# Shaping a nanobody around a phenylalanine on a bacterial carboxypeptidase

A phenylalanine sits on one of the target's helices, in a patch where isoleucines and a methionine mingle with polar and charged side chains. The target is a D-alanyl-D-alanine carboxypeptidase from an unclassified member of the Flavobacteriaceae, and the binder is a nanobody of 112 residues. Every structure and every verdict on binding here comes from computation, and none from measurement.

Target sequence: MNRFEFISSIIGASIKISSNSIFFNQKENNPLLIGKGFPDLNKGPIKILKSVELKFNQMKNAAKKEGINIKIVSGYRSFQRQKLIWNKKYLNNQKQGLNPIENINKIIQYSTIPGTSRHHWGTEIDIINENHNIKGDLLLEKNYYNNSFEALRLWMEKNSYKYGFILPYTKDKNRSGFLYEPWHYSYSKLSIPFLKEYIQLKMIDKIYDPEILGIEMLTKDFLYEYQKKFILGIDKNLLF

Starting nanobody: EVQLVESGGGLVQAGGSLRLSCVASGITLSKVYVAWYRQPPGNERDWVATIDSDRLFYADSVKGRFTVSRDNAKNTLYLQMNSLEPEDTATYYCWDFFNRIWGQGTLVTVSS

The two are predicted to dock like this:
């Protein structure tokens, strides 16, 4: 009996409950859920999980038959990348005279606290229609209504769920959290269990980093309200 | 309906005091980041004070004169304003960040 079979035998036999409790207690953290570590990303220019890329490619091929060329412009985001984005925005707002409270408030309306982004999971895609070249900011609601990306939006609303992609930030006025994002889709077969694990492991308690500007305003009570209103403020079909 | 309603504004002489109240209806005030802002006539809205659980934060211009507090049983945020100056003349608003709701405002006028 090899070492692996011996461990499995102990776990599965009369010591199972004690061994399982010990193994369960040792899994108190999953750094991948906060954008730390080395997830199994594709090799493309925009990183997403390989399994998400497979489903995305099936959807892209179906859309192409209807004249829509779906392009991913944002995917996986590491903790370090989100921290850089956050700190740049914080410094810019500080230069504009915003106090710390107004600064945090302005940032989190449009950007995530490092360690809280769904993009950390590699399940999220921000998409445009590759057939159109828009100058300026691509990811604006106006580009998806009576504009270059309207056909993409309509196709995704009708078809994306067939490939497991669901919009987390809907137009529903009763939904808390981030404003409507017609460009942002989530691969639900992975993002739902990842969200469940994020909550169960209390990953919101594990995002502290003294290099995050304004971190003193991001108290435990603040972060748990943020989890309630923003992290869980998504389409109910993406909840568990 | 969900709303925040401020009261306690009025006319007061310089050096006087006022206590503002902000009562939440149809929703519970958030535990964190509930704040007072003020808008002086013809100017932009300025931050005054924030209560964040048991931590209190104040703008430099009001520190030592103003006290923010809350009564959870009454679902109410308070602003005690002492040693009022003419520069404190403004419409005062309460703000609940996580519920994304402003009050309607209450006018404070400080005469010299």

Residues are numbered sequentially along each chain, without an antibody numbering scheme. That makes the target's phenylalanine Phe222, and in the starting model it meets the binder's Val32 and Tyr33 in the CDR1 loop and Phe98 in CDR3. Each variant is made from, and compared with, the best design so far.

## 1. Ser53His

Ser53His, in the binder's CDR2, is predicted to be deleterious. The serine rests against the target's Asp221 and hydrogen bonds to it, whereas histidine only grazes it. The binder's Lys31 also loses its salt bridge to that aspartate, so the larger side chain seems to unsettle its surroundings. The starting design stays.

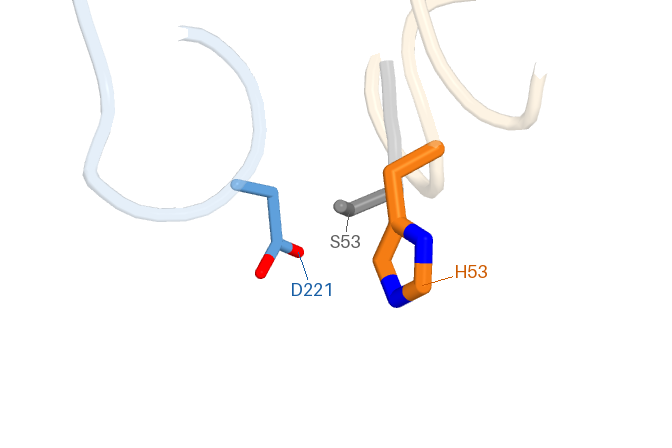
Ser53His beside Asp221, with the old side chain in gray, the new one in orange and the target's residue in blue. These views use one predicted model apiece and draw its polar contacts as dashes; the description keeps to bonds found in a majority of the models.

## 2. Phe97Met

The predicted effect of Phe97Met, in CDR3, is strongly negative. Phenylalanine lies against the target's helical residues Asn105 and Ile108, and with methionine the binder cannot be placed reliably. Both side chains are hydrophobic, which suggests that shape or flexibility matters here too.

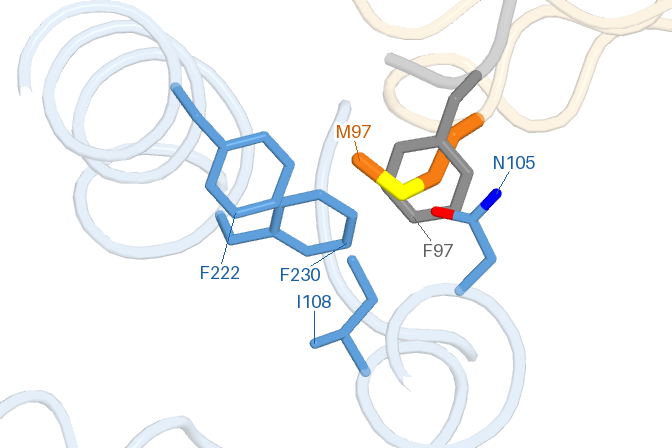
Phe97Met with the target's Asn105, Ile108, Phe222 and Phe230.

## 3. Phe98Glu

Next door, Phe98Glu is predicted to be highly deleterious. The original ring nestles among the target's Phe222, Glu225, Tyr226, Lys229 and Phe230, while the variant yields no dependable complex. A negative charge probably sits poorly among aromatic rings and beside another glutamate.

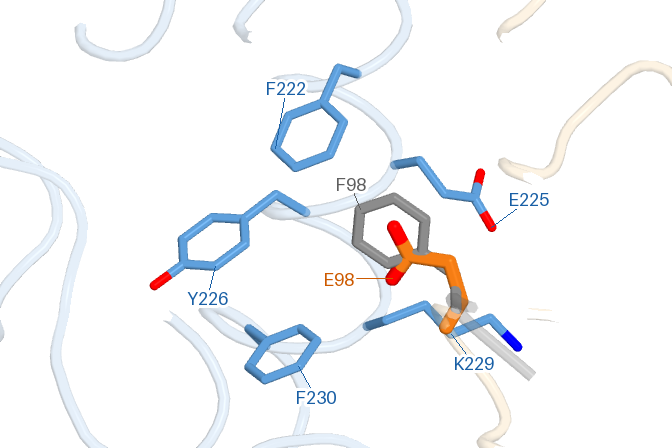
Phe98Glu laid onto the earlier pose, with the target's Phe222, Glu225, Tyr226, Lys229 and Phe230.

## 4. Phe98Val

Phe98Val has a large negative predicted effect, and the binder's position becomes uncertain. Valine keeps the hydrophobic character, but it is short and branches close to the backbone. It likely cannot span the space between the target's Phe222, Tyr226 and Phe230 as the ring does.

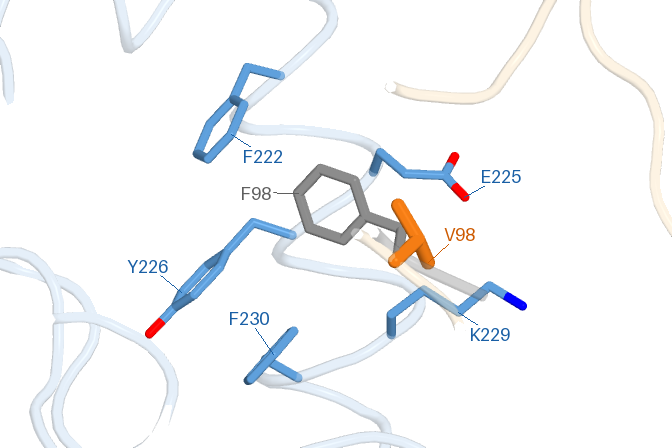
Phe98Val overlaid on the earlier pose, among the target's Phe222, Glu225, Tyr226, Lys229 and Phe230.

## 5. Phe98His

For Phe98His, the prediction is sharply negative. Histidine offers a flat aromatic ring, though a smaller and more polar one, which may be a poor match for the target's aromatic cluster. No trustworthy structure emerges to check that idea.

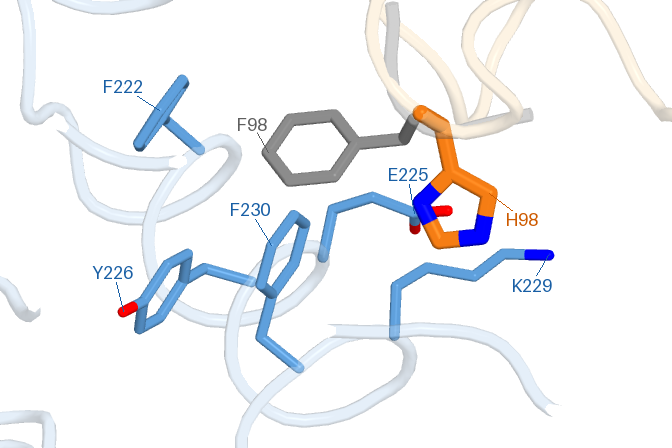
Phe98His placed on the earlier pose, with the target's Phe222, Glu225, Tyr226, Lys229 and Phe230.

## 6. Arg55Gln

Arg55Gln, in CDR2, is predicted to be strongly deleterious. Arginine hydrogen bonds to the backbone of the target's Glu216, and the glutamine variant finds no convincing binding mode. Glutamine can donate hydrogen bonds too, so arginine's reach or positive charge may be what is missing.

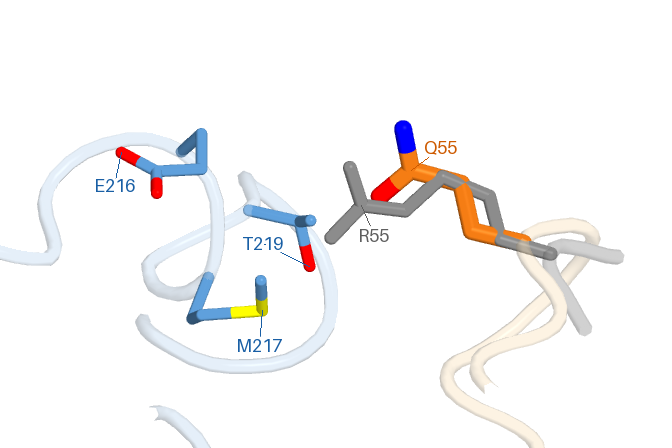
Arg55Gln near the target's Glu216, Met217 and Thr219.

## 7. Phe98Tyr

Back in CDR3, the predicted effect of Phe98Tyr is severely negative. Tyrosine adds only a hydroxyl to the ring that meets the target's aromatic cluster, yet the modelled complex is no longer reliable. Perhaps the site has no room for that group, or no hydrogen bonding partner to repay the cost of burying it.

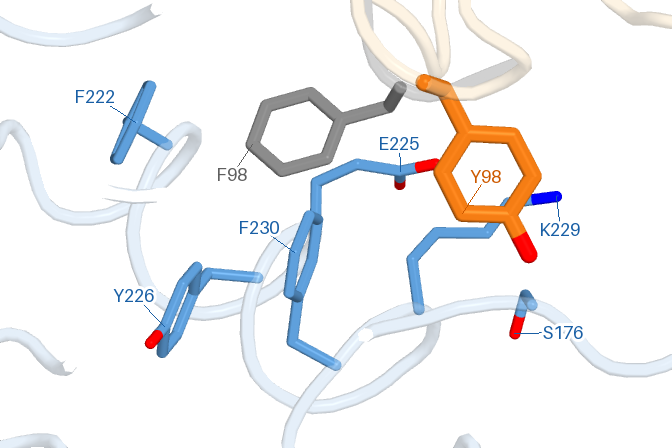
Phe98Tyr laid onto the earlier pose, with the target's Ser176, Phe222, Glu225, Tyr226, Lys229 and Phe230.

## 8. Phe98Gln

Phe98Gln is predicted to be very deleterious, leaving the binder without a well-defined position. A flexible chain ending in a polar amide is presumably a poor substitute for the broad nonpolar face that lies against the target's Phe222, Tyr226 and Phe230.

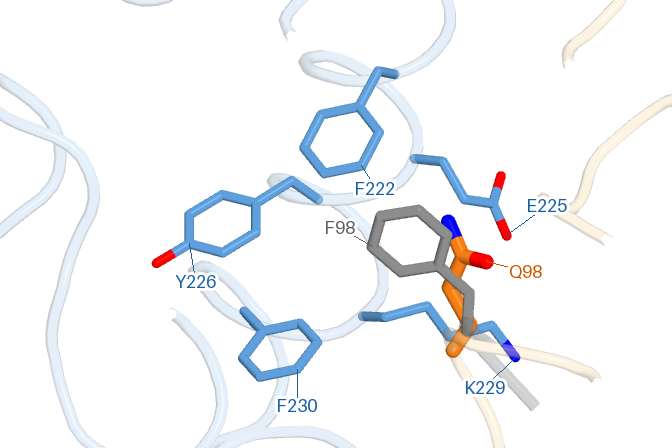
Phe98Gln superimposed on the earlier pose, with the target's Phe222, Glu225, Tyr226, Lys229 and Phe230.

## 9. Tyr33Pro

In CDR1, Tyr33Pro has a strongly negative predicted effect. Tyrosine touches the target's Ile101, Met217 and Phe222, while the proline variant is too uncertain for its contacts to be read. Proline removes the aromatic ring and restricts the backbone, and either change could be responsible.

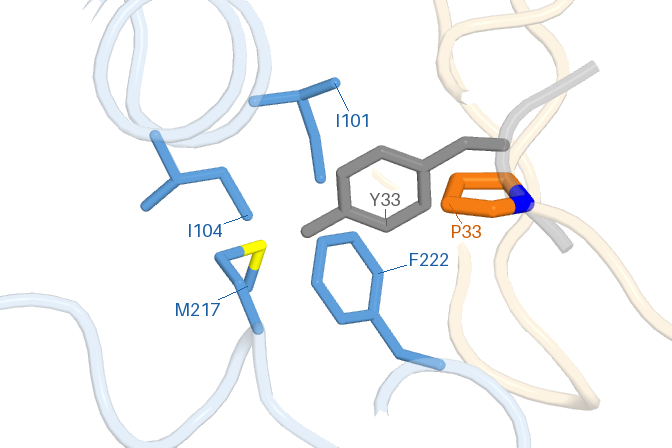
Tyr33Pro with the target's Ile101, Ile104, Met217 and Phe222.

## 10. Tyr33Asp

Tyr33Asp is predicted to be highly deleterious, with no credible placement on the target. Aspartate is short and charged, so it probably cannot cover the hydrophobic surface of the target's Ile101, Met217 and Phe222 as tyrosine does.

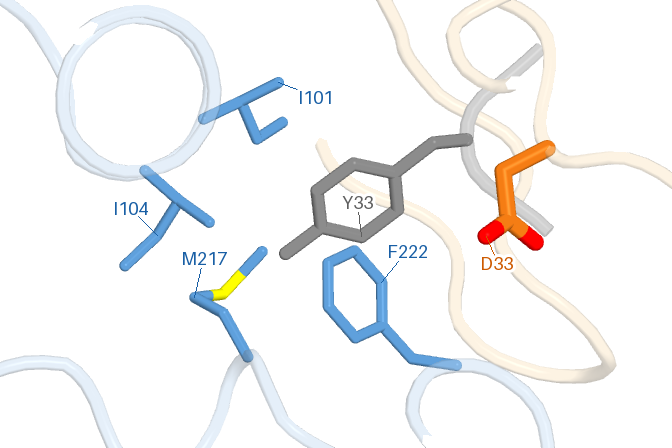
Tyr33Asp overlaid on the earlier pose, with the target's Ile101, Ile104, Met217 and Phe222.

## 11. Ser30Met

The predicted effect of Ser30Met, also in CDR1, is negative. Serine only brushes the target's Glu225, yet with methionine the arrangement of the complex becomes doubtful. The contacts do not explain this result.

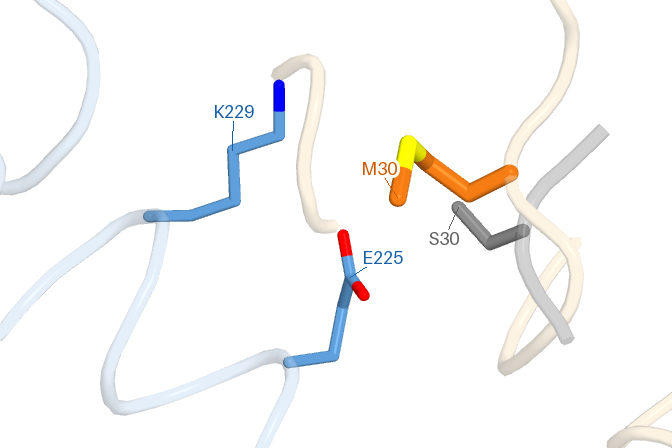
Ser30Met near the target's Glu225 and Lys229.

## 12. Asn99Tyr

Asn99Tyr, in the binder's CDR3, is predicted to be severely deleterious. The asparagine hydrogen bonds to the target's Lys229, and the variant has no reliable bound structure. A bulky ring may be unable to put a polar group in the same spot. The starting nanobody remains the best design so far.

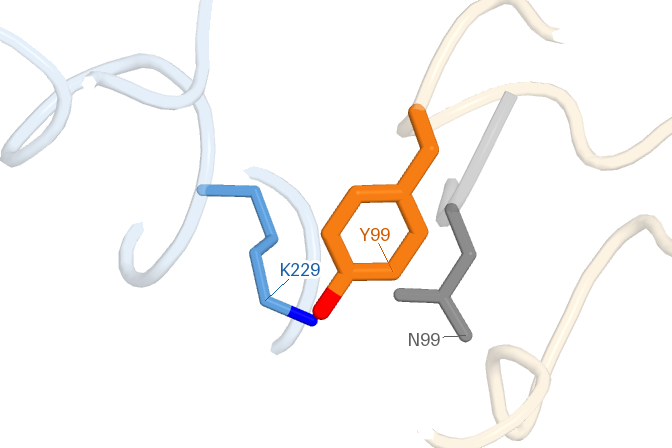
The binder's Asn99Tyr mutation beside the target's Lys229.

## 13. Asp52Leu

Asp52Leu, in CDR2, is predicted to be beneficial. Aspartate makes only glancing contact with the target's Met217 and Thr219, whereas leucine settles against Ile101, Met217 and Phe222. The likely gain is a nonpolar side chain on a nonpolar patch, in place of a charge that prefers water.

Elsewhere, the binder's Trp47 gains contact with the target's Glu102, and its Arg100 with Leu179. The binder's Lys31 and Val32 both let go of the target's Asp221, salt bridge included. This variant becomes the best design so far.

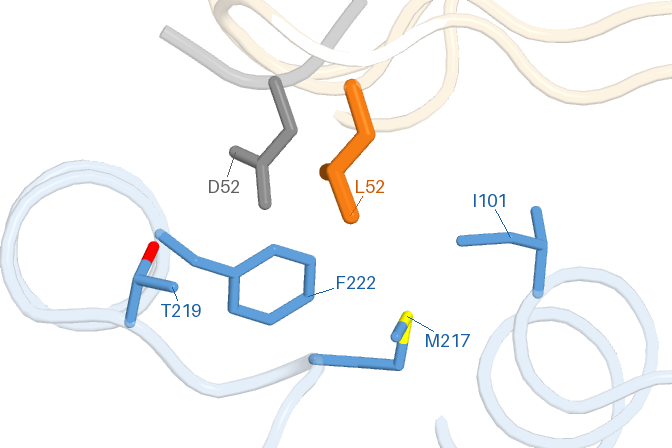
Asp52Leu with the target's Ile101, Met217, Thr219 and Phe222.

## 14. Lys31Pro

Adding Lys31Pro, in CDR1, has a positive predicted effect. With Leu52 in place, the lysine has no consistent partner, while proline leans on the target's Glu225 and may also stiffen the loop. The binder's framework residue Tyr37 now touches and hydrogen bonds to the target's Glu102, although Arg100 in CDR3 slips off the target's Leu179. Pro31 is carried forward with Leu52.

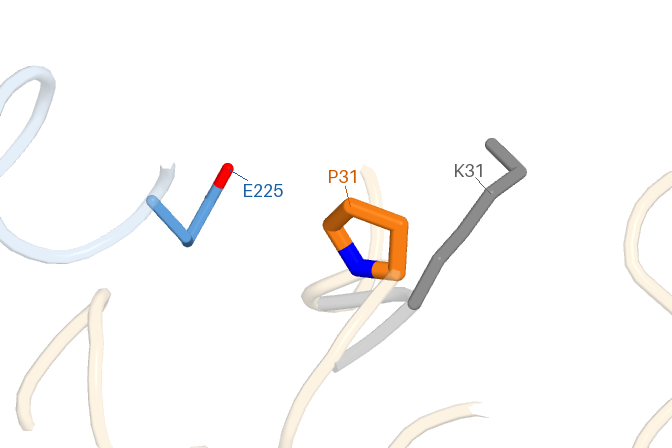
Lys31Pro beside the target's Glu225.

## 15. Phe97Leu

In CDR3, Phe97Leu is predicted to be beneficial. Leucine keeps the contacts with the target's Asn105 and Ile108 and also reaches Phe222, which the binder's Tyr33 now leaves. The binder's Trp95 gains a hydrogen bond to Asn105, and its Arg100 returns to Leu179.

Position 97 evidently does not need a ring. A compact, branched side chain may fit better than flexible methionine, though methionine was tried before the mutations at 31 and 52. Leu97 joins the best design so far.

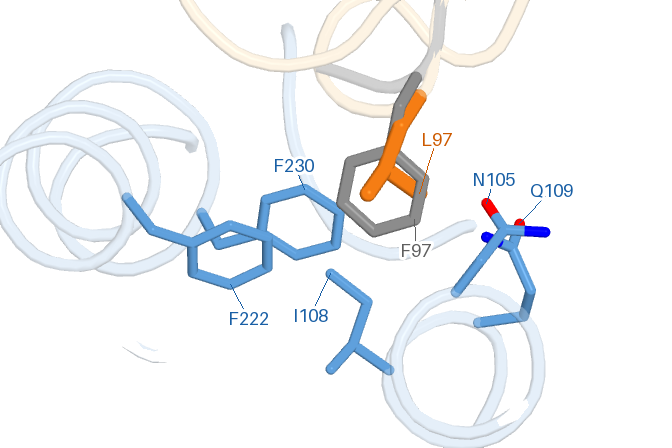
Phe97Leu with the target's Asn105, Ile108, Gln109, Phe222 and Phe230.

## 16. Tyr33Glu

For Tyr33Glu, the predicted effect is negative. By now the tyrosine rests on the target's Ile101 and Asn105 and hydrogen bonds to the Ile101 backbone. Glutamate still touches Ile101 but hydrogen bonds to Asn105 instead. Meanwhile the binder's Trp95 loses its own bond to Asn105, and its Leu97 loses contact with Phe222. The new bond apparently does not repay these losses, and Tyr33 stays.

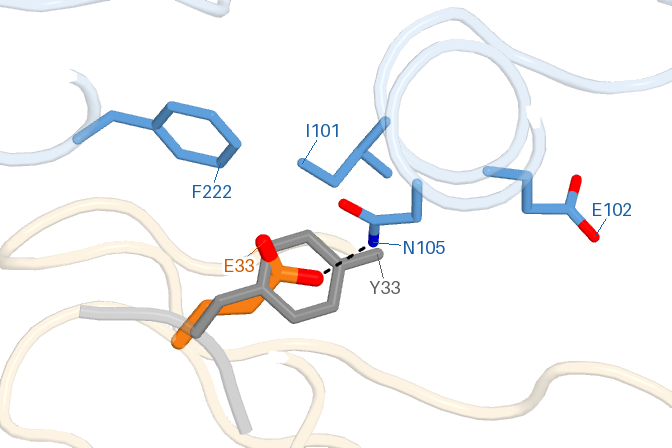
Tyr33Glu with the target's Ile101, Glu102, Asn105 and Phe222.

## 17. Phe98Asn

Phe98Asn is predicted to be strongly deleterious. In the best design so far, the ring touches the target's Ile108 as well as Phe222, Glu225, Tyr226, Lys229 and Phe230. With asparagine, no dependable complex emerges, probably because a small polar side chain leaves this largely hydrophobic space unfilled. Phe98 is retained.

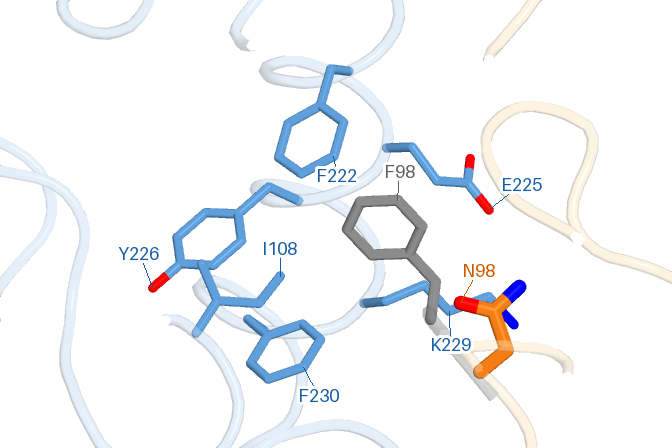
Phe98Asn laid onto the earlier pose, with the target's Ile108, Phe222, Glu225, Tyr226, Lys229 and Phe230.

## What this target wants from a binder

The best design overall carries Lys31Pro, Asp52Leu and Phe97Leu. Their combined predicted effect is strongly positive relative to the start, and the interface is modelled with confidence.

Final nanobody: EVQLVESGGGLVQAGGSLRLSCVASGITLSPVYVAWYRQPPGNERDWVATILSDRLFYADSVKGRFTVSRDNAKNTLYLQMNSLEPEDTATYYCWDLFNRIWGQGTLVTVSS

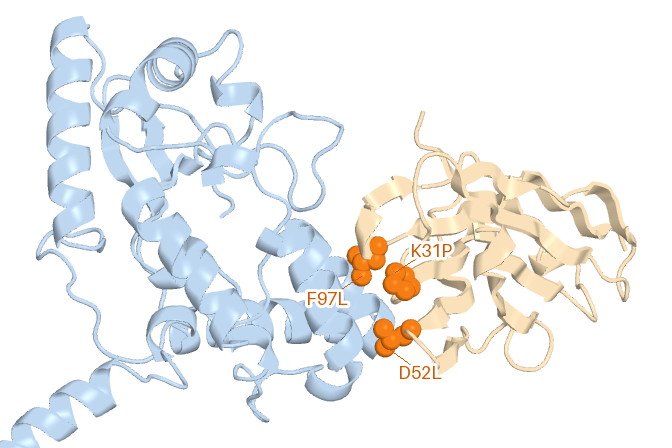
The whole final complex, with the target in pale blue, the binder in pale orange and the side chains that differ from the start as orange spheres.

The predictions favor well-fitted hydrophobic side chains around the target's Phe222. At binder position 98 that means phenylalanine, since smaller, polar, charged and even other aromatic replacements all fare far worse. Leucine is favored at 52, facing the target's Ile101, Met217 and Phe222, and at 97, facing Asn105, Ile108 and Phe222. Tyrosine is preferred at 33 and, once Leu52 is present, proline at 31. The binder's Val32, Trp47, Thr50 and Phe57 extend the contact surface, though no variant tests them.

Hydrogen bonds complete the modelled interface. The predictions favor keeping the binder's Arg55 for the target's Glu216 backbone, and its Asn99 for Lys229. The binder's Tyr37 and Trp95 end up bonded to Asn105 and its Arg100 to Gln109, but these positions are also untested.

The mutations to avoid, on these predictions, are proline or an acidic residue at 33, methionine at 97, and the bulkier substitutions Ser30Met, Ser53His and Asn99Tyr. Even changes that look mild, such as Arg55Gln and Phe98Tyr, are predicted to be very costly against this target.